The starting design was an antibody Fv set against a largely helical face of its target, a bacterial DUF86 domain-containing protein. Nothing was tested at the bench: all structures and effects on binding were a model's predictions.

Target sequence: MQRDEAYLLDMLLSSRDAQSVVAQLTREQFQSSRIHQLASLKAIETIGEAASRISDAFRAEHPEIPWHEIIGMRNRLIHAYFEVDIEKVWETIQDDLPPLIDHLQLLVPPEEP

Starting design: VH: QVQLQESGPGLVKPSETLSLTCTVSGFPVLSRNWHWVRQAPGKGLEWLGVIYYTGSTRYNTPFTSRLTISVDTSKNQFSLKLSSVTAADTAVYYCARSEFRYLAHWGQGTLVTVSS VL: EIVLTQSPDFQSVTPKEKVTITCRASQSVDYNLHWYQQKPDQSPKLLIKHASELASGIPSRFSGSGSGTDFTLTINSLEAEDAATYYCQQRYNGRSTFGQGTKLEIK

Computed backbone of the complex, before any changes:
Amino acid sequence: MQRDEAYLLDMLLSSRDAQSVVAQLTREQFQSSRIHQLASLKAIETIGEAASRISDAFRAEHPEIPWHEIIGMRNRLIHAYFEVDIEKVWETIQDDLPPLIDHLQLLVPPEEP
Amino acid sequence: QVQLQESGPGLVKPSETLSLTCTVSGFPVLSRNWHWVRQAPGKGLEWLGVIYYTGSTRYNTPFTSRLTISVDTSKNQFSLKLSSVTAADTAVYYCARSEFRYLAHWGQGTLVTVSS
Amino acid sequence: EIVLTQSPDFQSVTPKEKVTITCRASQSVDYNLHWYQQKPDQSPKLLIKHASELASGIPSRFSGSGSGTDFTLTINSLEAEDAATYYCQQRYNGRSTFGQGTKLEIK
């Protein structure tokens, strides 16, 4: 059983997945593609769930990550499931994931090569 | 440490195109989102638009017909073109980088005067 | 469009006093409300992010609170260097707006 490091890795991998889902799409293409919308929603939900399981002590040590907003992102998606705000999903991927990935890369142990 | 520097002509004639460039140092231009914000003399801040790391853009509604934001990866720059300018477009123009929706990194700003 | 209305537009204040500036959004922006300080002839400087989180390097006399539509910036024990114009900013729906600004002067 791993603690904060495993959840940080989950956040990083899910953030990269979300970016990959929308790669090469325009905003208009995303708005018309239910498959990409559902994949993006799942990736964002996973990010928020992992963030919610990070210890309070670790979150206090790393204020550069807006933990409340990341965790609340998941909750907003749950409350709007049938009437999901697709623009908010798109904006989350565009605005929040690049800086999040950069910070997470510094916190997760380096991978091979 | 990211650094942003606006550059371009300080004077533009009415009806012409205002063209500005923001040079980004210390960070790749394609890895983040870049904004233009302006401030008319003695007035408040006005957000103009953003270019996302994906190349997509979003503009403030009054500017959608006149504003173009673009990126030049070879020079690590992004730029603004505002067509058909009038005296109302006289302002200090700032480039900025967003981080989690807030604008943490700002250029020093450059005054552009629109005058006949 | 989400309109942000600040109050007051202008305030003359005495050093060491507590100052409160409000920002009201025309619709909910959740916690997506940020505060900036701008001194004369300078670029804006981030003070508070996500309604209540202090930006790096900002003195603890600054604090923010609120969510949804009603937000407050508080300066405890005002110092002379705090004379500036303060702006709230939202970016809830992909387009951003700023409040009209609140200018603080020191008596």

Numbering ran sequentially along each chain, not by an antibody scheme. Binder residues are marked heavy or light here, and unmarked residues belong to the target.

Heavy CDR3 placed an aromatic ring among Pro66, Pro99, Leu100 and His103, and an arginine beside Asp96. Heavy CDR2 lay over Gln94 and reached Glu87 and Glu91, while heavy CDR1 extended to Asp102. The light chain met His68 and Glu69 on one side and Lys88 and Asp95 on the other. A script chose the replacements, and each candidate was built on and compared with the incumbent, the best design up to that point.

The first candidate carried heavy Arg101→Asp. This CDR3 arginine had lain against Asp95 and Asp96, with a salt bridge to Asp96 and a hydrogen bond to Thr92. The candidate ranked far worse, and the model could not place it reliably. A carboxylate facing the target's aspartates probably turned attraction into repulsion.

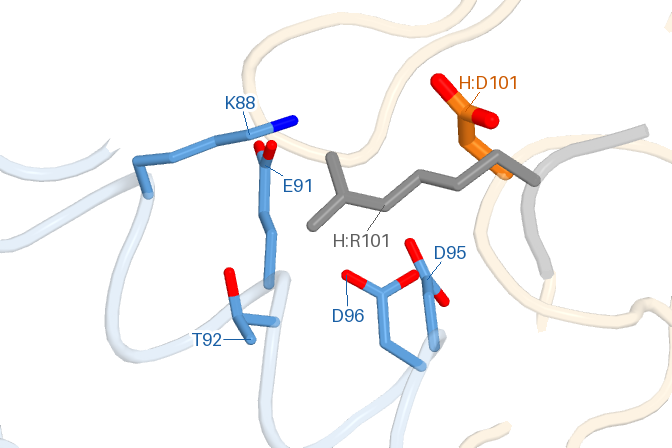
Heavy Arg101→Asp near Thr92, Asp95 and Asp96, with the old side chain gray, the new one orange and target residues blue. Dashes in these pictures mark polar contacts in a single prediction; the text counts only contacts that most of the models share.

Heavy Arg101→Ile exchanged the same partner of Thr92 and Asp96 for a branched hydrocarbon. It was predicted to be very harmful, again leaving the binding mode uncertain. Avoiding a negative charge was evidently not enough, which suggested that this acidic patch favored the charge, reach and hydrogen bonding of arginine.

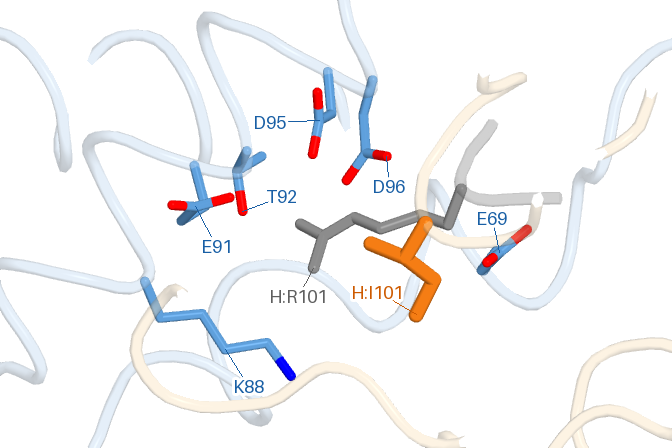
Heavy Arg101→Ile beside Thr92, Asp95 and Asp96.

Next came heavy Arg32→Tyr/heavy Arg101→His/light Asn93→Tyr. Heavy Arg32 had rested on Pro98 and Pro99 and paired with Asp102, heavy Arg101 had paired with Asp96, and light Asn93 had only grazed Glu91. The combination ranked far worse and gave no dependable structure. The short, mostly neutral histidine was a plausible cause, given the earlier results at that position, but its effect was not isolated.

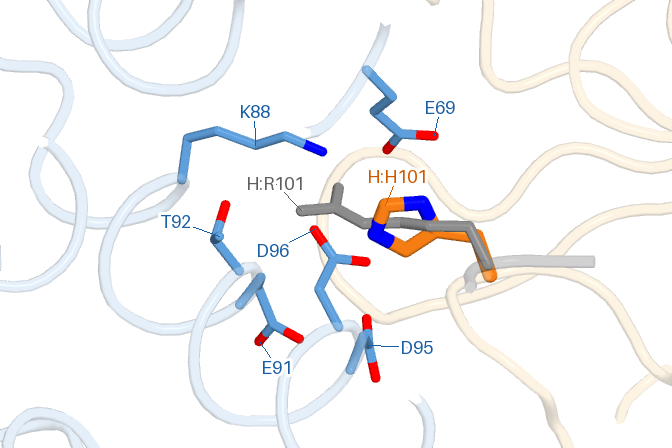
Heavy Arg101→His with Glu91, Thr92, Asp95 and Asp96.

Heavy Ser56→Asn altered a CDR2 residue that had just brushed Trp90. This candidate ranked better and became the incumbent. The asparagine lay against Trp90 and formed a hydrogen bond with the backbone of Leu25, in a target loop. Its longer amide side chain apparently spanned a gap that serine had left open.

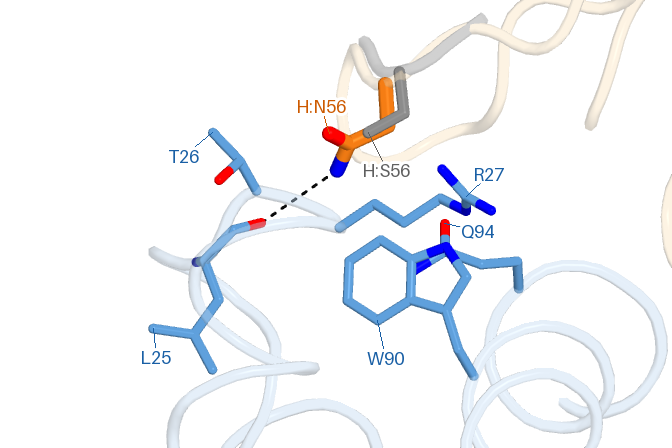
Heavy Ser56→Asn with Leu25, Thr26, Arg27 and Trp90.

In heavy Arg32→Tyr/heavy Tyr52→Arg/heavy Tyr53→Phe, the first residue had paired with Asp102 and the second had leaned on Gln94. The third had covered Gln19, Gln94 and Pro98, with hydrogen bonds to Gln19 and the Ile93 backbone. The set was predicted to be harmful. Heavy Tyr32 made a hydrogen bond to Asp102 in place of the salt bridge, heavy Arg52 paired with Glu91 and Asp95, and heavy Phe53 kept only the packing. Heavy Arg101 lost a salt bridge to Asp95 that it had made in the incumbent. The new ion pairs seemingly did not repay the losses, though no single replacement could be blamed.

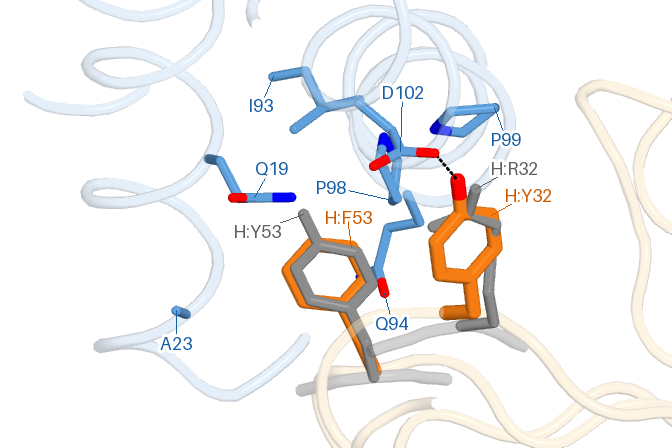
Heavy Tyr53→Phe/heavy Arg32→Tyr with Gln19, Gln94, Pro98, Pro99 and Asp102.

Heavy Asn33→Arg replaced a CDR1 residue hydrogen-bonded to the backbone of Gln94. It ranked far worse, with no trustworthy placement on the target. Although Asp95 was nearby, a site so close to the target's main chain may have had no room for arginine.

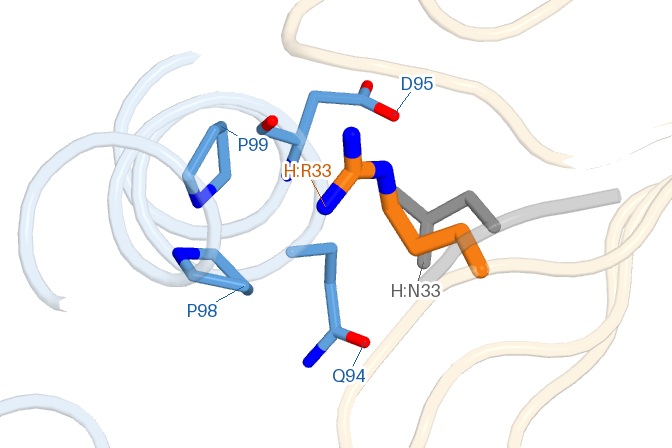
Heavy Asn33→Arg near Gln94, Asp95, Pro98 and Pro99.

Heavy Asn33→Thr/heavy Tyr52→His/heavy Phe100→Leu changed that asparagine and the tyrosine on Gln94, along with the CDR3 ring seated among Pro66, Asp96, Pro99, Leu100 and His103. Together they were predicted to be very harmful, and the complex could not be modelled with confidence. Each new side chain was smaller, so the fit may have loosened in several places.

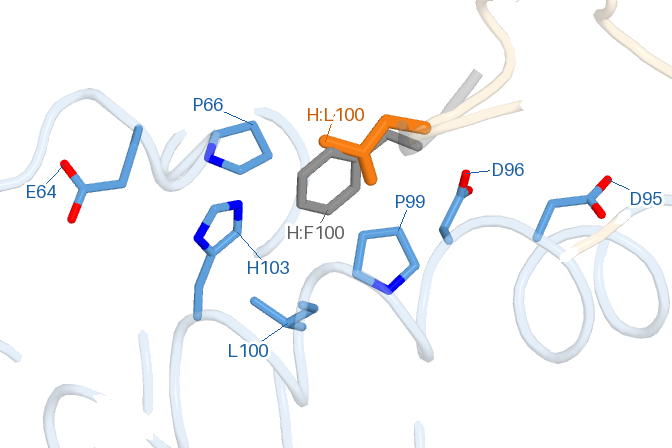
Heavy Phe100→Leu among Pro66, Asp96, Pro99, Leu100 and His103.

Light Asp30→Asn neutralized a CDR1 carboxylate that had sat near the similarly charged Glu69. The candidate ranked worse. The asparagine lay against Arg76, while heavy Arg101 lost its salt bridge to Asp95 and light Tyr92 its hydrogen bond to Lys88. With Arg76 so close, the negative charge may have offered more attraction than repulsion.

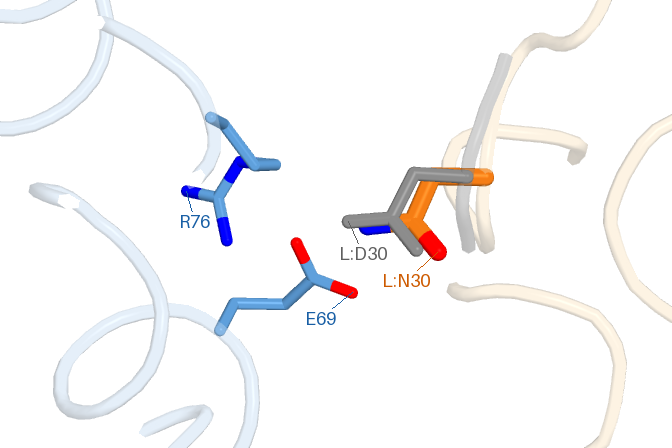
Light Asp30→Asn with Glu69 and Arg76.

Light Tyr31→His changed the neighboring ring, which had rested on His68. The ranking hardly moved, and the incumbent was kept. Histidine made only a glancing contact with Glu69, and the bridge from heavy Arg101 to Asp95 disappeared. The packing against His68 thus seemed to contribute little.

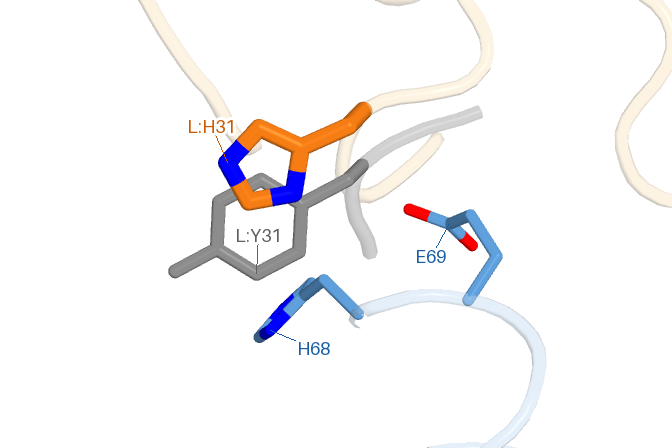
Light Tyr31→His beside His68 and Glu69.

Another candidate combined heavy Tyr52→Asn/heavy Phe100→Ala/light Gly94→His. The tyrosine had touched Gln94, the phenylalanine had occupied the site around Pro66 and Pro99, and the glycine backbone had hydrogen-bonded to Glu91. It ranked far worse, and no reliable arrangement emerged. Removing the aromatic rings or crowding the glycine position could each have been responsible.

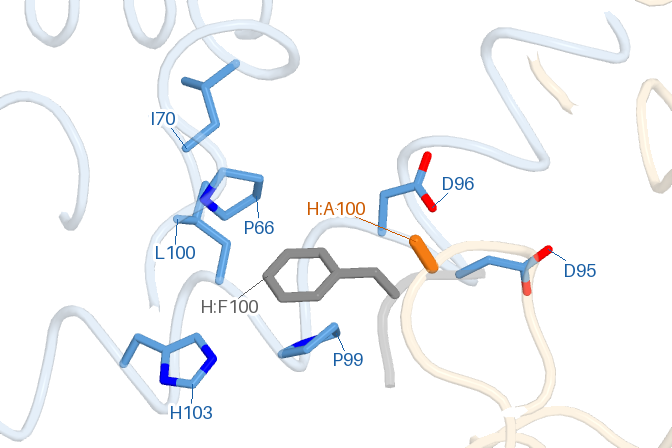
Heavy Phe100→Ala with Pro66, Ile70, Pro99, Leu100 and His103.

Heavy Tyr53→Phe/heavy Gly55→Arg/heavy Glu99→Asp involved the tyrosine bonded to Gln19 and the Ile93 backbone, a glycine without lasting contact with the target, and a glutamate that skimmed Pro99. The set was predicted to be helpful, and all three replacements joined heavy Asn56 in the new incumbent. Heavy Phe53 gave up the hydrogen bonds but still covered Gln19, Gln94 and Pro98, heavy Arg55 found no regular partner, and heavy Asp99 remained peripheral. Elsewhere, heavy Tyr52 gained a hydrogen bond to Glu91, heavy Phe100 lost its packing against Asp96, and heavy Arg101 lost its bridge to Asp95. These contacts did not readily explain the gain. Added positive charge near an acidic surface might have helped, but no replacement was tested alone.

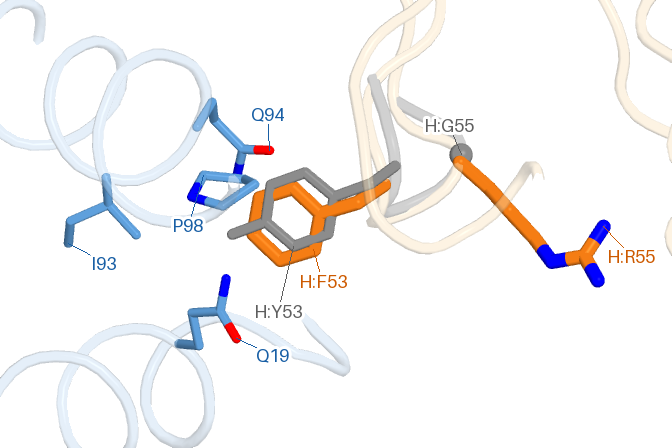
Heavy Tyr53→Phe/heavy Gly55→Arg with Gln19, Ile93, Gln94 and Pro98.

Heavy Arg58→Tyr replaced a CDR2 arginine that had bridged Glu87 and Glu91 while lying against the positively charged Arg27. The result ranked worse. Tyrosine stayed against Arg27 and hydrogen-bonded to Trp90, but the salt bridges were gone. So were the incumbent's hydrogen bond from heavy Tyr52 to Glu91, its salt bridge from light Asp30 to Arg76, and the packing of light Arg91 against Asp95. Pairing with the glutamates probably outweighed any repulsion from Arg27.

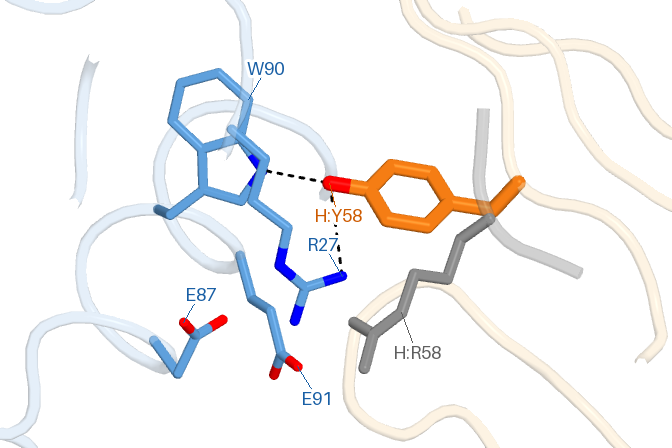
Heavy Arg58→Tyr among Arg27, Glu87, Trp90 and Glu91.

Light Tyr31→Ser removed the ring that lay on His68. It was predicted to be harmless, but brought no gain and was not retained. Serine hydrogen-bonded to Glu69 and heavy Asn56 to the Arg27 backbone, while light Asp30 lost its bridge to Arg76. As with histidine, the result implied that tyrosine was dispensable here.

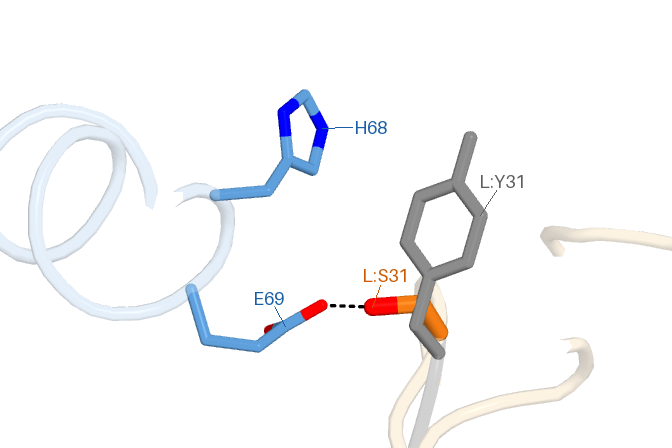
Light Tyr31→Ser beside His68 and Glu69.

Heavy Phe53→Met/light Asp30→Ala/light Tyr31→Trp altered the ring over Gln19, Gln94 and Pro98, the aspartate paired with Arg76, and the tyrosine on His68. This candidate ranked far worse. Methionine retained only Pro98, alanine had no consistent partner, and tryptophan stayed on His68. The light Gly94 backbone gained a hydrogen bond to Glu91 as heavy Tyr52 lost its own, and light Arg91 no longer packed against Asp95. Reduced packing and the missing Arg76 bridge were likely contributors, in unknown proportions.

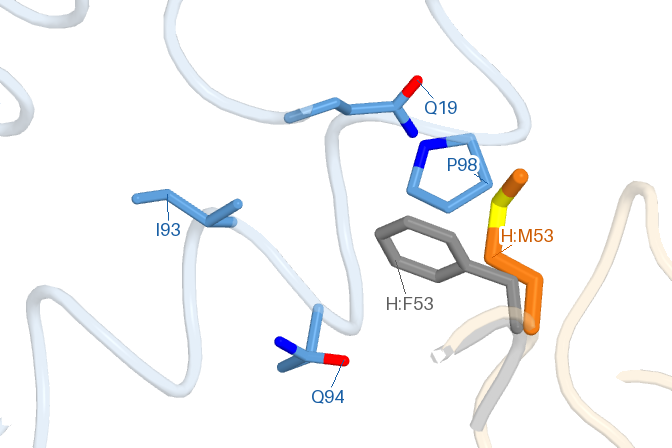
Heavy Phe53→Met with Gln19, Ile93, Gln94 and Pro98.

Heavy Phe100→Tyr added a hydroxyl to the ring held among Pro66, Pro99, Leu100 and His103. The replacement was predicted to be harmful. Tyrosine kept those neighbors, reached Asp96 and hydrogen-bonded to His103, and heavy Arg101 regained its bridge to Asp95, although light Arg91 lost its packing there. The contacts alone did not account for the decline. One possibility was that shielding the hydroxyl from water cost more than its hydrogen bond returned.

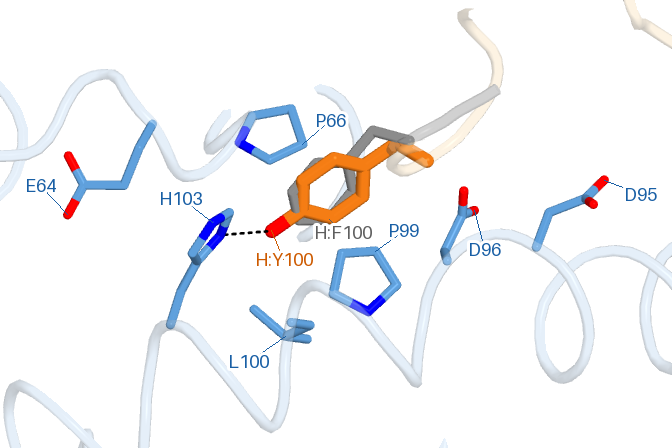
Heavy Phe100→Tyr among Pro66, Asp96, Pro99, Leu100 and His103.

Heavy Phe100→Gly removed the whole side chain from that same site. The candidate ranked far worse. The binder settled in a different position, with the glycine only faintly touching Asp95. Light Asp30 lost its bridge to Arg76, and light His50 and light Arg91 lost their packing against Pro66 and Asp95, respectively. The ring therefore appeared to anchor the orientation of both chains.

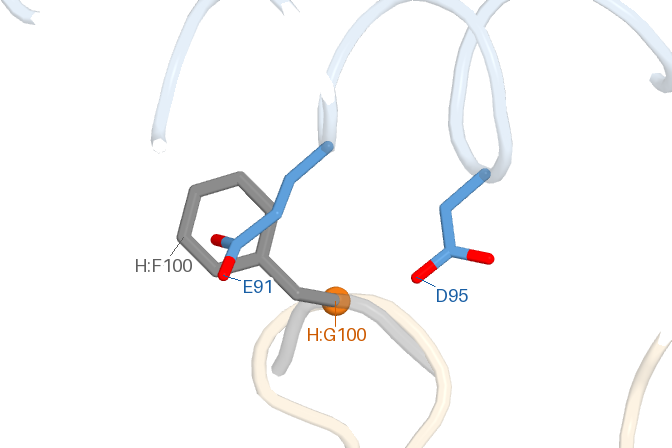
Heavy Phe100→Gly near Glu91 and Asp95, with the old binder superimposed on the new pose.

Light Arg91→His changed a CDR3 arginine that had lain against Asp95 and formed a salt bridge with it. This ranked about level with the incumbent, which stayed in place. Histidine hydrogen-bonded to Asp95 and heavy Arg101 formed a salt bridge to the same residue, while heavy Tyr52 lost its bond to Glu91. The heavy chain may thus have compensated for the missing charge.

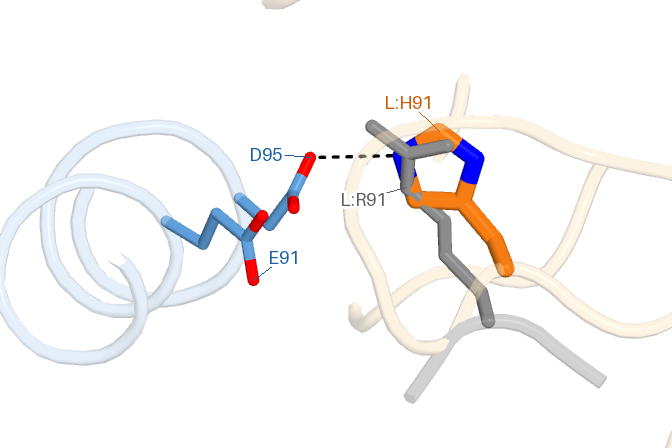
Light Arg91→His with Glu91 and Asp95.

Light Tyr92→Ala truncated a residue that had both leaned on Lys88 and hydrogen-bonded to it. The change was predicted to be harmless, though no improvement, and was not carried forward. Alanine merely grazed Glu91. Heavy Asn56 gained a hydrogen bond to the Arg27 backbone, and the light Gly94 backbone took over from heavy Tyr52 in bonding to Glu91. The Lys88 contact was presumably either minor or offset by these adjustments.

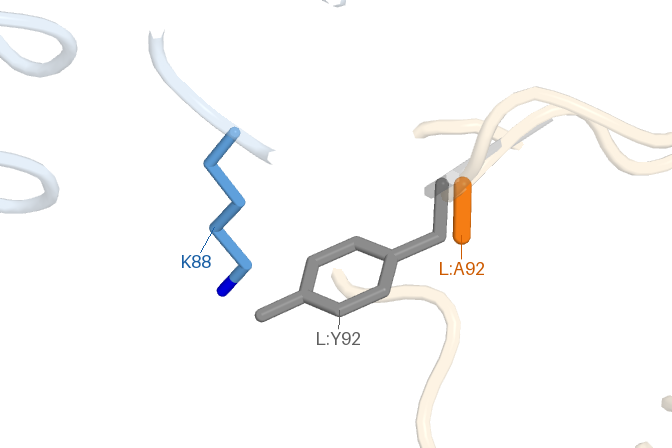
Light Tyr92→Ala beside Lys88.

The best design overall therefore carried heavy Tyr53→Phe/heavy Gly55→Arg/heavy Ser56→Asn/heavy Glu99→Asp, with the light chain unchanged. It ranked far better than the starting design, and its interface was predicted with confidence.

Final design: VH: QVQLQESGPGLVKPSETLSLTCTVSGFPVLSRNWHWVRQAPGKGLEWLGVIYFTRNTRYNTPFTSRLTISVDTSKNQFSLKLSSVTAADTAVYYCARSDFRYLAHWGQGTLVTVSS VL: EIVLTQSPDFQSVTPKEKVTITCRASQSVDYNLHWYQQKPDQSPKLLIKHASELASGIPSRFSGSGSGTDFTLTINSLEAEDAATYYCQQRYNGRSTFGQGTKLEIK

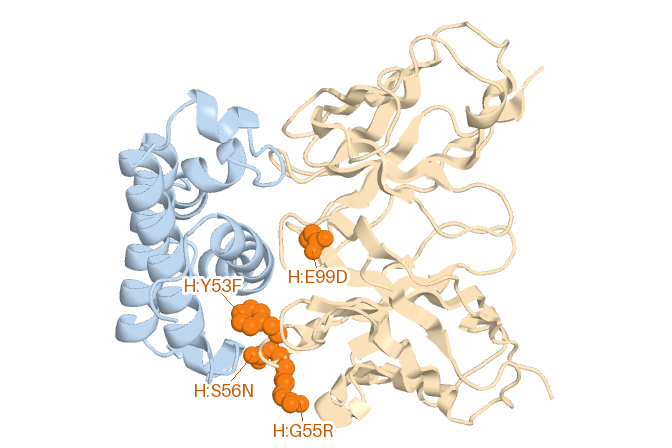
The whole final complex, with the target pale blue, the binder pale orange and the side chains that differ from the start shown as orange spheres.

Taken together, the predictions favored a binder anchored by heavy CDR3, with a plain aromatic ring, heavy Phe100, among Pro66, Pro99, Leu100 and His103, and a long cation, heavy Arg101, at Asp95 and Asp96. Around this core they favored complementary charges, heavy Arg58 for Glu87 and Glu91 and light Asp30 for Arg76. They also favored compact amides able to bond to the target's backbone, heavy Asn33 at Gln94 and heavy Asn56 at Leu25. The best design had heavy Tyr52 and heavy Phe53 over Gln94 and heavy Arg32 at Asp102, although these positions were varied only in combinations. Light Tyr31, light Arg91 and light Tyr92 each tolerated a smaller residue. The changes to avoid, on these predictions, were removing the heavy-chain arginines that faced Asp96 and the glutamates, neutralizing light Asp30, putting a bulky cation in place of heavy Asn33, and either removing or hydroxylating the ring of heavy Phe100.